# Substitutions in a nanobody against an ImmA/IrrE metallo-endopeptidase

The starting design is a nanobody modelled against an ImmA/IrrE family metallo-endopeptidase from Ruminococcus, on a site made of helices and adjoining loops. Every structure and every effect on binding described here is computed, with no measurement behind it.

Target sequence: MDYNICKDARIASWRCLIDCGVSELPVKPVWIAKHYGVECIDYAPLLHYGESGKVLRREDGRVQIILDPEQPETRKRITILHELGHYLLGHLDAVPLATPGDSTAWHPAEYAAEQFAISVLMPACVLWGLDIHTPVDIASVCNVSQRAARMRAERMETLYKQDRFLTHPLECQVYSQFHAFFRAAKKEKTTLSGQSGL

Starting design: EVQLVESGGGLVQPGGSLTLSCAASGFTVGMSIYAWYRQAPGKKRELVAGISVFDFTDYMDSVKGRFTISRDNAKNSVYLQMNSLRAEDTAVYYCAATDWFSGLFRYWGQGTLVTVSS

The predicted pose of the binder on its target:
């Protein structure tokens, strides 16, 4: 997969968090979509066999994300952001972002949308600011499935070893935007520890 | 090490169905992007279907509505359900995997032959 596709998806995720003023976890995918004028609709009859969701541009210009009402909340949350990723990355237009034919690479648009969704749901710089390492803690704080949390924990372990945080100006802006959230989390930890140590 | 073993290929009549299976093993089986590729004699290898870590799927145009890719993480297996088979679907089918972080299919099975003929 082209390194630039992953970087573009991460940049889009930081831009999204900044544009929407997201300052706490878990994020709210329906509200994020609403910020961009995208309506989320539980309506399984528009989903064909095998689809978990889709994004549609209506004839009147409205953009809608169609969801399966029978899916778990955590599945709907990642589906909303995956489909929103397609919209924000321009994949609904006739020419998606730089999609070279490469028989050894996964479909670039699908890969980018998935990278976008994960980066919005589980922002690495925020998890780092909370000092969170385990899949259980990631799943709880981000309201994601245990499988999504395990994947993120593995990536976070690599980032911790490489000390690769706050390496982009937009990432720094996201981190600053969560300042009050980090302070509240610290105070809660200190209060619980201090209660037993007297 | 990731290992991929395909099965389920064979001879089938036009309009028939087959299910291909790919048994996967290795340290990241449940965190991989999987795909089915095919290569007909004298043709370039082409992507048939793919499934992401979170089960988002995509298909080449000529197989949409006829083929379904799926995954069973408990069995460490990936499937390709092929319906309404046509002569042009005759090929060696390969299971391929990557991890989520690289996006490149580094791991390949040895292939299973599908022949659609009367």
């Amino acid at each position: 997969m082209d390194y630039n596709i992953c970087k573009d998806a991460r940049i889009a995720s930081w831009r999204c968090l900044i544009d929407c003023g997201v300052s706490e976890l878990p994020v709210k995918p329906v509200w994020i979509a609403k910020h961009y004028g995208v309506e989320c609709i539980d309506y399984a009859p528009l989903l064909h066999y095998g689809e978990s969701g889709k994004v549609l541009r209506r004839e009147d210009g409205r953009v809608q994300i169609i969801l399966d009402p029978e899916q778990p909340e955590t599945r709907k949350r990642i589906t909303i952001l995956h489909e929103l990723g397609h919209y924000l990355l321009g994949h609904l237009d006739a020419v998606p972002l730089a999609t070279p034919g490469d028989s050894t690479a996964w479909h670039p648009a699908e890969y980018a949308a998935e990278q976008f969704a994960i980066s919005v749901l589980m922002p690495a710089c925020v998890l780092w600011g909370l000092d969170i390492h385990t899949p259980v803690d990631i799943a709880s704080v981000c309201n994601v499935s245990q499988r999504a949390a395990r994947m993120r924990a593995e990536r976070m372990e690599t980032l911790y070893k490489q000390d690769r945080f706050l390496t982009h100006p937009l990432e720094c802006q996201v981190y600053s935007q969560f300042h009050a959230f980090f302070r509240a989390a610290k105070k809660e930890k200190t209060t619980l520890s201090g209660q037993s140590g007297l | 090490e990731v290992q991929l073993v395909e099965s389920g290929g064979g001879l089938v009549q036009p309009g028939g169905s087959l299910t291909l299976s790919c048994a996967a093993s290795g340290f990241t089986v449940g965190m991989s992007i999987y795909a089915w590729y095919r290569q007909a004699p004298g043709k370039k290898r082409e992507l048939v279907a793919g499934i992401s870590v979170f089960d988002f799927t995509d298909y080449m145009d000529s197989v949409k509505g006829r083929f379904t890719i799926s995954r069973d993480n408990a069995k460490n297996s990936v499937y390709l359900q092929m319906n309404s088979l046509r002569a042009e679907d005759t090929a060696v089918y390969y299971c391929a995997a990557t991890d989520w972080f690289s996006g490149l299919f580094r791991y390949w099975g040895q292939g299973t032959l599908v022949t659609v003929s009367s």

Numbering is sequential along each chain and follows no antibody scheme. The binder's CDR2 lies against the helices, with Phe54 among target Ile78, Glu114, Ile118, Ala148 and Met151, and Phe56 on target Thr79 and His82. In CDR1, Ile33 touches target Trp106 and Tyr111. CDR3 runs beside a target loop, where binder Gly103 and Phe105 form backbone hydrogen bonds with target Trp106 and Thr104, respectively. Each step alters the incumbent, meaning the best design so far.

## Step 1: Phe56→Ile

With Phe56→Ile in CDR2, predicted affinity falls, and the starting design remains the incumbent. The phenyl ring rests on target Thr79 and His82, whereas the isoleucine variant cannot be placed reliably. A shorter, branched side chain probably cannot replace the ring's flat packing surface.

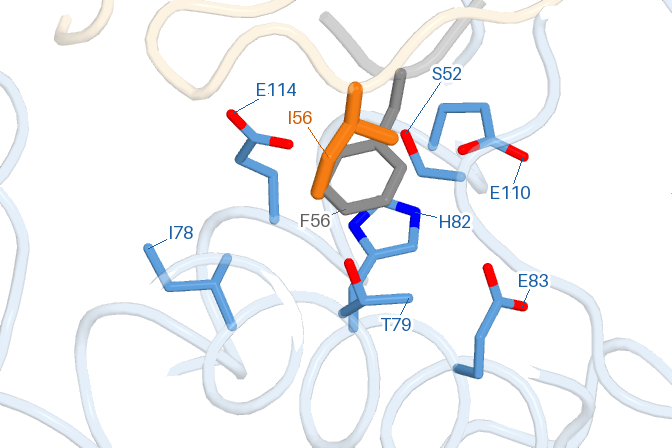
Phe56→Ile near target Thr79 and His82, with the old side chain in gray, the new one in orange and target residues in blue. Only one of the repeated predictions is pictured each time, with dashes for its possible hydrogen bonds; the text follows the consensus of the predictions, so the two can differ.

## Step 2: Ser52→His

Ser52→His in CDR2 gives a poorer predicted binder and is dropped. The serine hydrogen-bonds to target Glu114. With histidine the binding arrangement is uncertain, so it is only an inference that the ring is too bulky for a space that suits a hydroxyl.

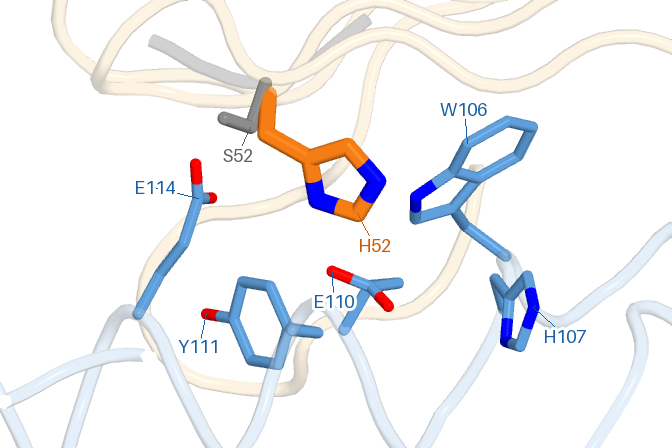
Binder Ser52→His beside target Trp106, Tyr111 and Glu114.

## Step 3: Phe54→Leu

Predicted affinity rises with Phe54→Leu, and this CDR2 variant becomes the incumbent. Leucine keeps the backbone hydrogen bonds to target Arg75 and Glu114, along with the packing against Ile78, Glu114, Ile118, Ala148 and Met151. Binder Phe56 gains contact with target Arg75, while binder Ile33 loses target Tyr111.

Since position 54 keeps the same partners, its contacts alone do not explain the gain. Leucine may fit this largely nonpolar pocket more comfortably than a rigid ring does.

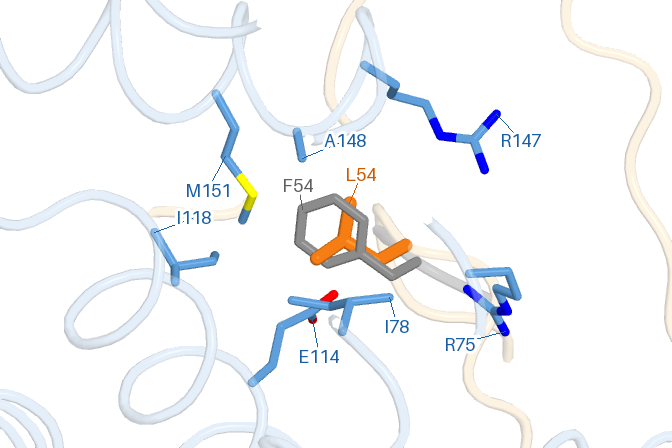
Phe54→Leu among target Ile78, Ile118, Ala148 and Met151.

## Step 4: Trp100→Pro

The modelled interface deteriorates with Trp100→Pro in CDR3, so tryptophan stays. It lies against target Gln115 and Met151, and its backbone hydrogen-bonds to target Tyr111. Proline makes no lasting contact. Binder Tyr37 gains packing on target Ser103, but the backbone bond from binder Gly103 to target Trp106 disappears, suggesting that proline distorts the loop as well as removing surface.

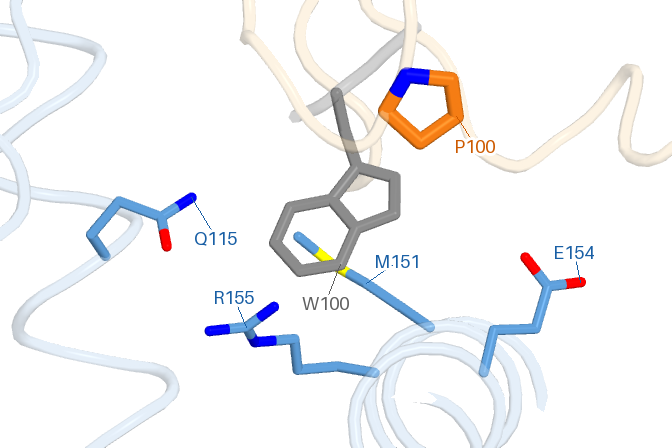
Trp100→Pro with target Gln115, Met151, Glu154 and Arg155.

## Step 5: Phe56→Tyr

Phe56→Tyr is predicted to destabilize the complex greatly and is set aside. In the incumbent, the ring contacts target Arg75, Ile78, Thr79 and His82, but the variant has no dependable placement. Tyrosine adds only a hydroxyl, which may find neither room nor a suitable partner at the ring's tip.

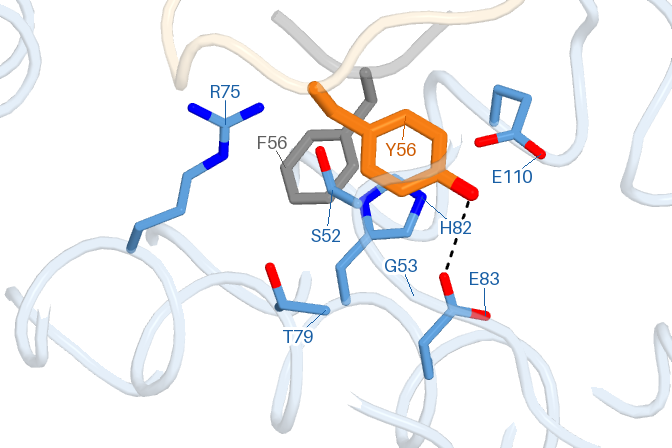
Phe56→Tyr near target Thr79, His82, Glu83 and Glu110.

## Step 6: Ser102→Gly

Predicted affinity decreases with Ser102→Gly in CDR3, leaving the incumbent in place. Serine pairs backbone to backbone with target Met1. Glycine could in principle do the same, but the model does not settle on a binding mode. Added loop flexibility is one possible cause.

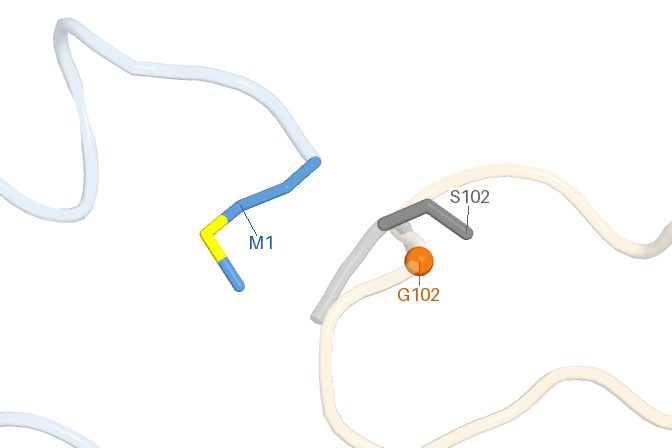
Ser102→Gly beside target Met1.

## Step 7: Leu54→Gly

Leu54→Gly makes a far poorer predicted binder, and leucine is retained. The substitution removes the side chain that fills the space between target Ile78, Ile118, Ala148 and Met151, and no trustworthy pose emerges. An empty pocket and a looser CDR2 backbone could both contribute.

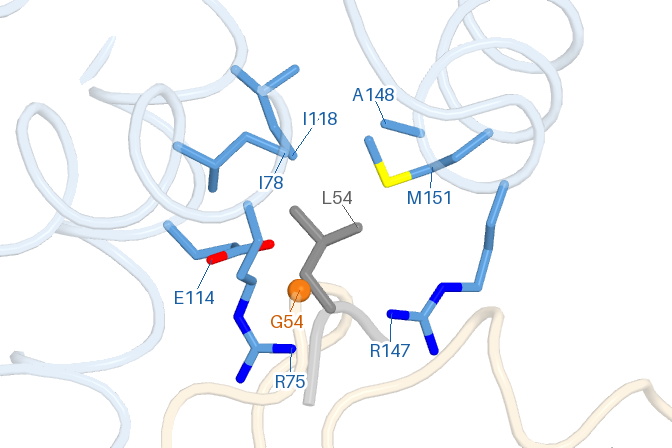
Leu54→Gly amid target Ile78, Glu114, Ile118 and Met151.

## Step 8: Ile33→Tyr

Ile33→Tyr in CDR1 leaves predicted affinity about the same, and the incumbent stands. Isoleucine touches target Trp106, whereas tyrosine lies against target His107 and Tyr111 as the nanobody shifts.

In the new pose, binder Met31 reaches target Glu154, binder Leu47 meets target Trp106, and the backbone of binder Val53 bonds to target Glu114. Binder Tyr37 loses its hydrogen bond to target Ser103, and binder Trp100 leaves target Gln115 and Met151. The gains and losses appear to cancel.

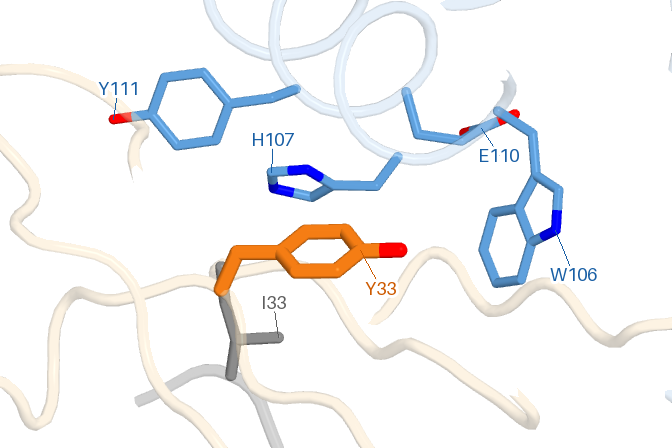
Ile33→Tyr with target Trp106, His107, Glu110 and Tyr111.

## Step 9: Phe101→Asp

Predicted affinity increases sharply with Phe101→Asp in CDR3, and the substitution is carried forward. Phenylalanine hydrogen-bonds to target Tyr111 through its backbone, while aspartate only grazes that residue. Binder Met31, Ile33 and Phe56 gain contacts with target Glu154, Tyr111 and Ser52, respectively. Binder Leu54 loses target Met151, and binder Trp100 loses target Tyr111 and Gln115.

These exchanges do not readily explain so large a gain. The phenyl ring has no steady packing partner in the preceding incumbent, so a small, charged residue may better suit an exposed position.

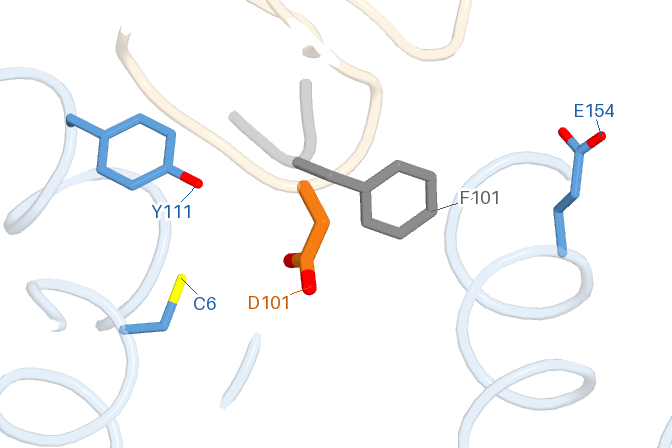
Phe101→Asp near target Cys6, Tyr111 and Glu154.

## Step 10: Ile33→Gly

Ile33→Gly is predicted to destabilize the complex and is not kept. Isoleucine now sits against target Trp106 and Tyr111, and glycine holds neither. Binder Asp58 also loses target His107, and binder Trp100 loses target Thr158. A new salt bridge between binder Asp101 and target Arg155 apparently cannot make up for the missing packing.

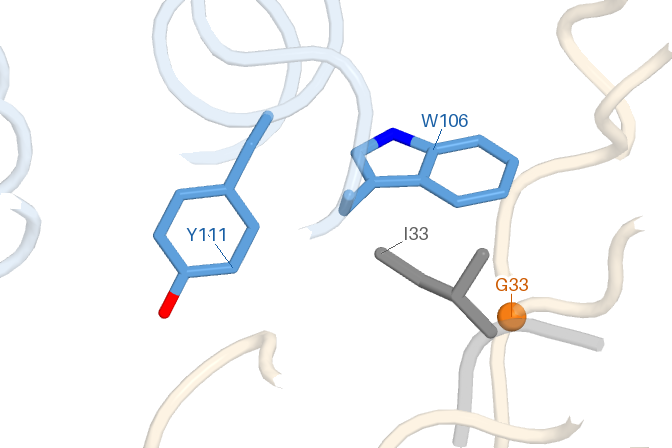
Ile33→Gly beside target Trp106 and Tyr111.

## Step 11: Ile33→Tyr

On the incumbent carrying Asp101, Ile33→Tyr makes predicted affinity fall steeply, so isoleucine stays. Tyrosine keeps target Trp106 and Tyr111, adds packing on Glu114, and hydrogen-bonds to both Glu114 and the Tyr111 backbone. Binder Trp100 regains its backbone bond to target Tyr111, but binder Asp58 loses its hydrogen bond and packing with target His107.

The added contacts give little warning of this result, and the larger ring may bring strain or costly burial of polar groups. The same substitution is neutral in step 8, so its predicted effect depends on the rest of the binder.

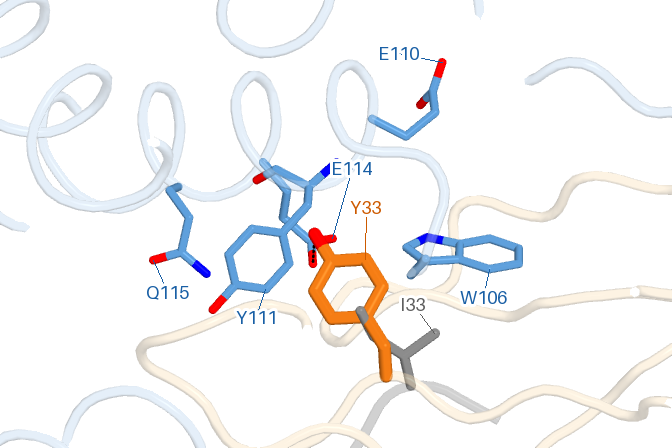
Ile33→Tyr among target Trp106, Tyr111, Glu114 and Gln115.

## Step 12: Asp58→Tyr

The modelled interface improves with Asp58→Tyr in CDR2, which joins the incumbent. Tyrosine gives up aspartate's hydrogen bond to target His107 but still lies against Trp106 and His107. Binder Leu54 gains target Arg147 and Met151, while binder Met31, Phe56 and Thr68 lose interactions with target Glu154, Ser52 and Tyr49, respectively.

An aromatic face plausibly suits the target's rings better than a carboxylate does. The substitution also removes a negative charge that sits near target Glu110 in the starting model.

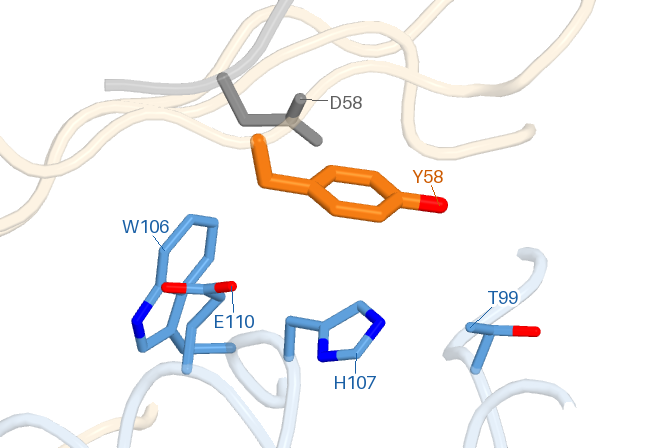
Asp58→Tyr with target Trp106, His107 and Glu110.

## Step 13: Phe56→Thr

Phe56→Thr yields a much poorer predicted binder and is discarded. Phenylalanine spans target Arg75, Ile78, Thr79 and His82, while the threonine variant cannot be positioned with confidence. Threonine is probably too small and polar to cover this helical surface.

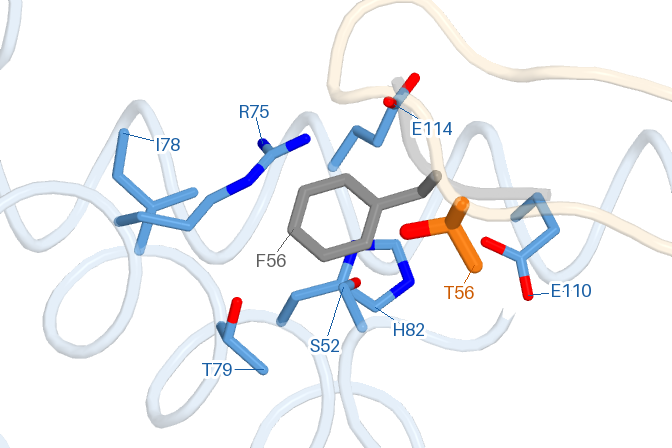
Phe56→Thr near target Arg75, Ile78, Thr79 and His82.

## Step 14: Leu54→Val

With Leu54→Val, predicted affinity decreases markedly, and the incumbent holds. Valine preserves the backbone bond to target Arg75 and contacts with Ile78, Glu114 and Ala148, but no longer reaches Ile118, Arg147 or Met151. Binder Phe56 picks up target Ser52, which seems a poor exchange for a partly empty pocket.

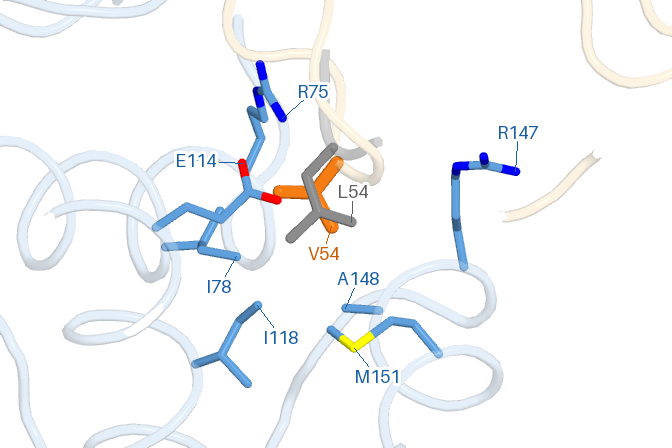
Leu54→Val among target Ile78, Ile118, Arg147 and Met151.

## Step 15: Leu54→Ile

Leu54→Ile causes the modelled interface to deteriorate, though less than valine does, and is not adopted. Isoleucine makes valine's contacts and also reaches target Ile118, yet still misses Arg147 and Met151. Elsewhere, binder Tyr37 bonds to the backbone of target Ala105, binder Tyr58 meets target Glu110, and binder Ile33 loses target Tyr111. Because leucine and isoleucine are isomers, the position of the branch appears to matter.

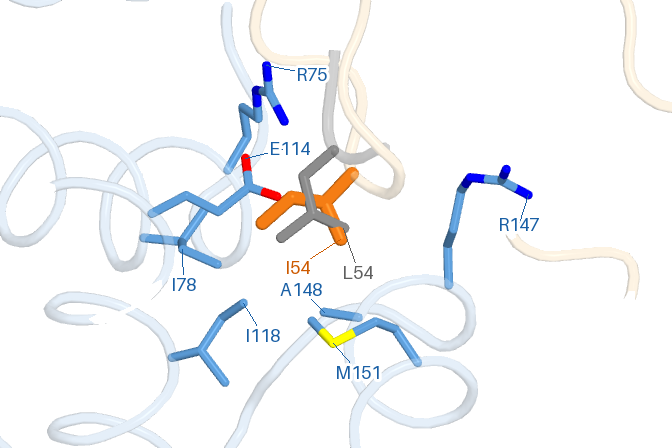
Leu54→Ile with target Ile118, Arg147, Ala148 and Met151.

## Step 16: Leu54→Ala

Predicted affinity falls a long way with Leu54→Ala, so leucine remains. Alanine's backbone hydrogen-bonds to target Arg75 and Glu114, but its packing is confined to Glu114. With the backbone still anchored, the loss points to the value of filling the nonpolar pocket.

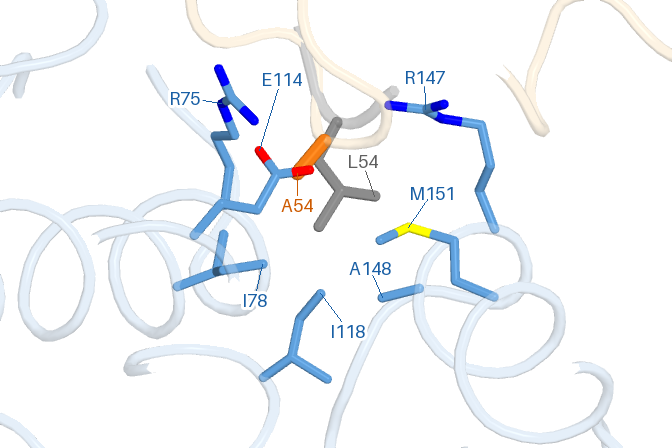
Leu54→Ala near target Arg75, Ile78, Glu114 and Ile118.

## Step 17: Leu54→Pro

Leu54→Pro is predicted to destabilize the complex severely and is rejected. Leucine supplies pocket packing and a backbone bond to target Arg75, whereas the proline variant has no well-defined pose. Proline's short ring may both underfill the pocket and bend CDR2 out of shape.

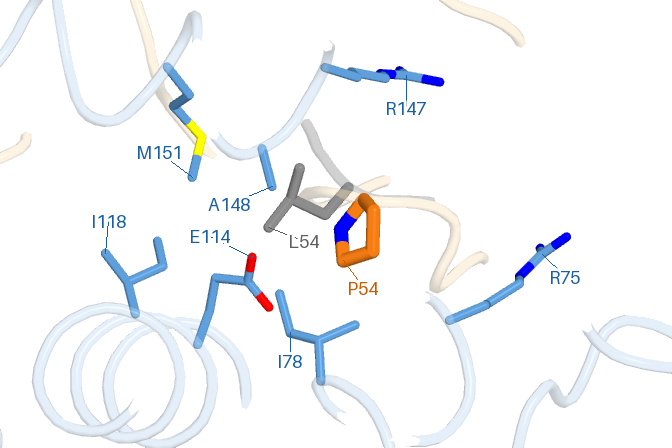
Leu54→Pro amid target Arg75, Glu114, Ala148 and Met151.

## Step 18: Ile51→Leu

Predicted affinity is essentially unchanged by Ile51→Leu in CDR2, and the incumbent is kept. Either side chain only brushes target Trp106, so this conservative exchange probably has little interface to alter.

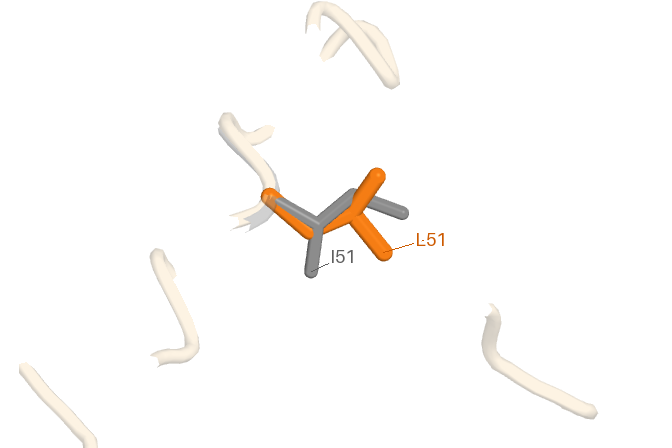
Ile51→Leu, with no target residue near enough to be drawn.

## The final design: Phe54→Leu/Asp58→Tyr/Phe101→Asp

The best design of the series is the incumbent from step 12, which carries Phe54→Leu/Asp58→Tyr/Phe101→Asp. It is a far better predicted binder than the starting design, and its interface is modelled with confidence.

Final sequence: EVQLVESGGGLVQPGGSLTLSCAASGFTVGMSIYAWYRQAPGKKRELVAGISVLDFTYYMDSVKGRFTISRDNAKNSVYLQMNSLRAEDTAVYYCAATDWDSGLFRYWGQGTLVTVSS

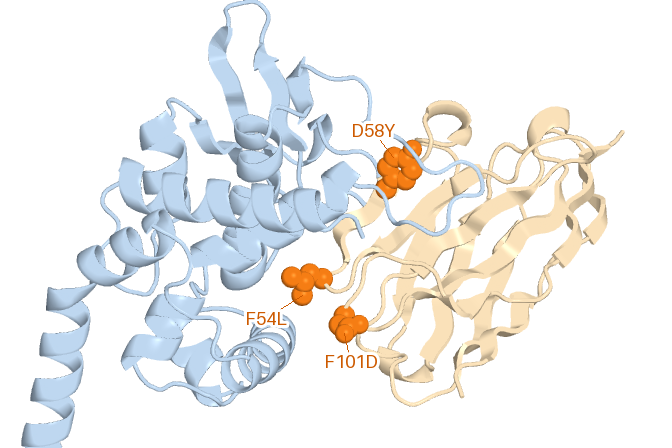
The whole final complex, with the target in pale blue, the binder in pale orange and the side chains that differ from the start as orange spheres.

## What this target wants from a binder

The predictions favor a closely fitted CDR2 against the target's helices. At binder position 54 they prefer leucine, which reaches across the pocket formed by target Ile78, Ile118, Ala148 and Met151. Phenylalanine and isoleucine do less well, and valine, alanine, glycine and proline do far worse. Binder position 56 favors phenylalanine against target Thr79 and His82, over both tyrosine and the smaller residues tried. Serine is preferred to histidine at binder position 52, beside target Glu114, and tyrosine to aspartate at position 58, against target Trp106 and His107.

Outside CDR2, the models favor a medium-sized hydrophobic residue, isoleucine, at binder position 33. In CDR3 they prefer aspartate to phenylalanine at 101, and they retain Trp100 and Ser102, perhaps because these support the loop's backbone pairing with target Thr104 and Trp106. The changes to avoid, on these predictions, are glycine or proline at the interface positions where they were tried, an underfilled pocket at 54, and extra bulk at 33, 52 or 56, even where it adds hydrogen bonds.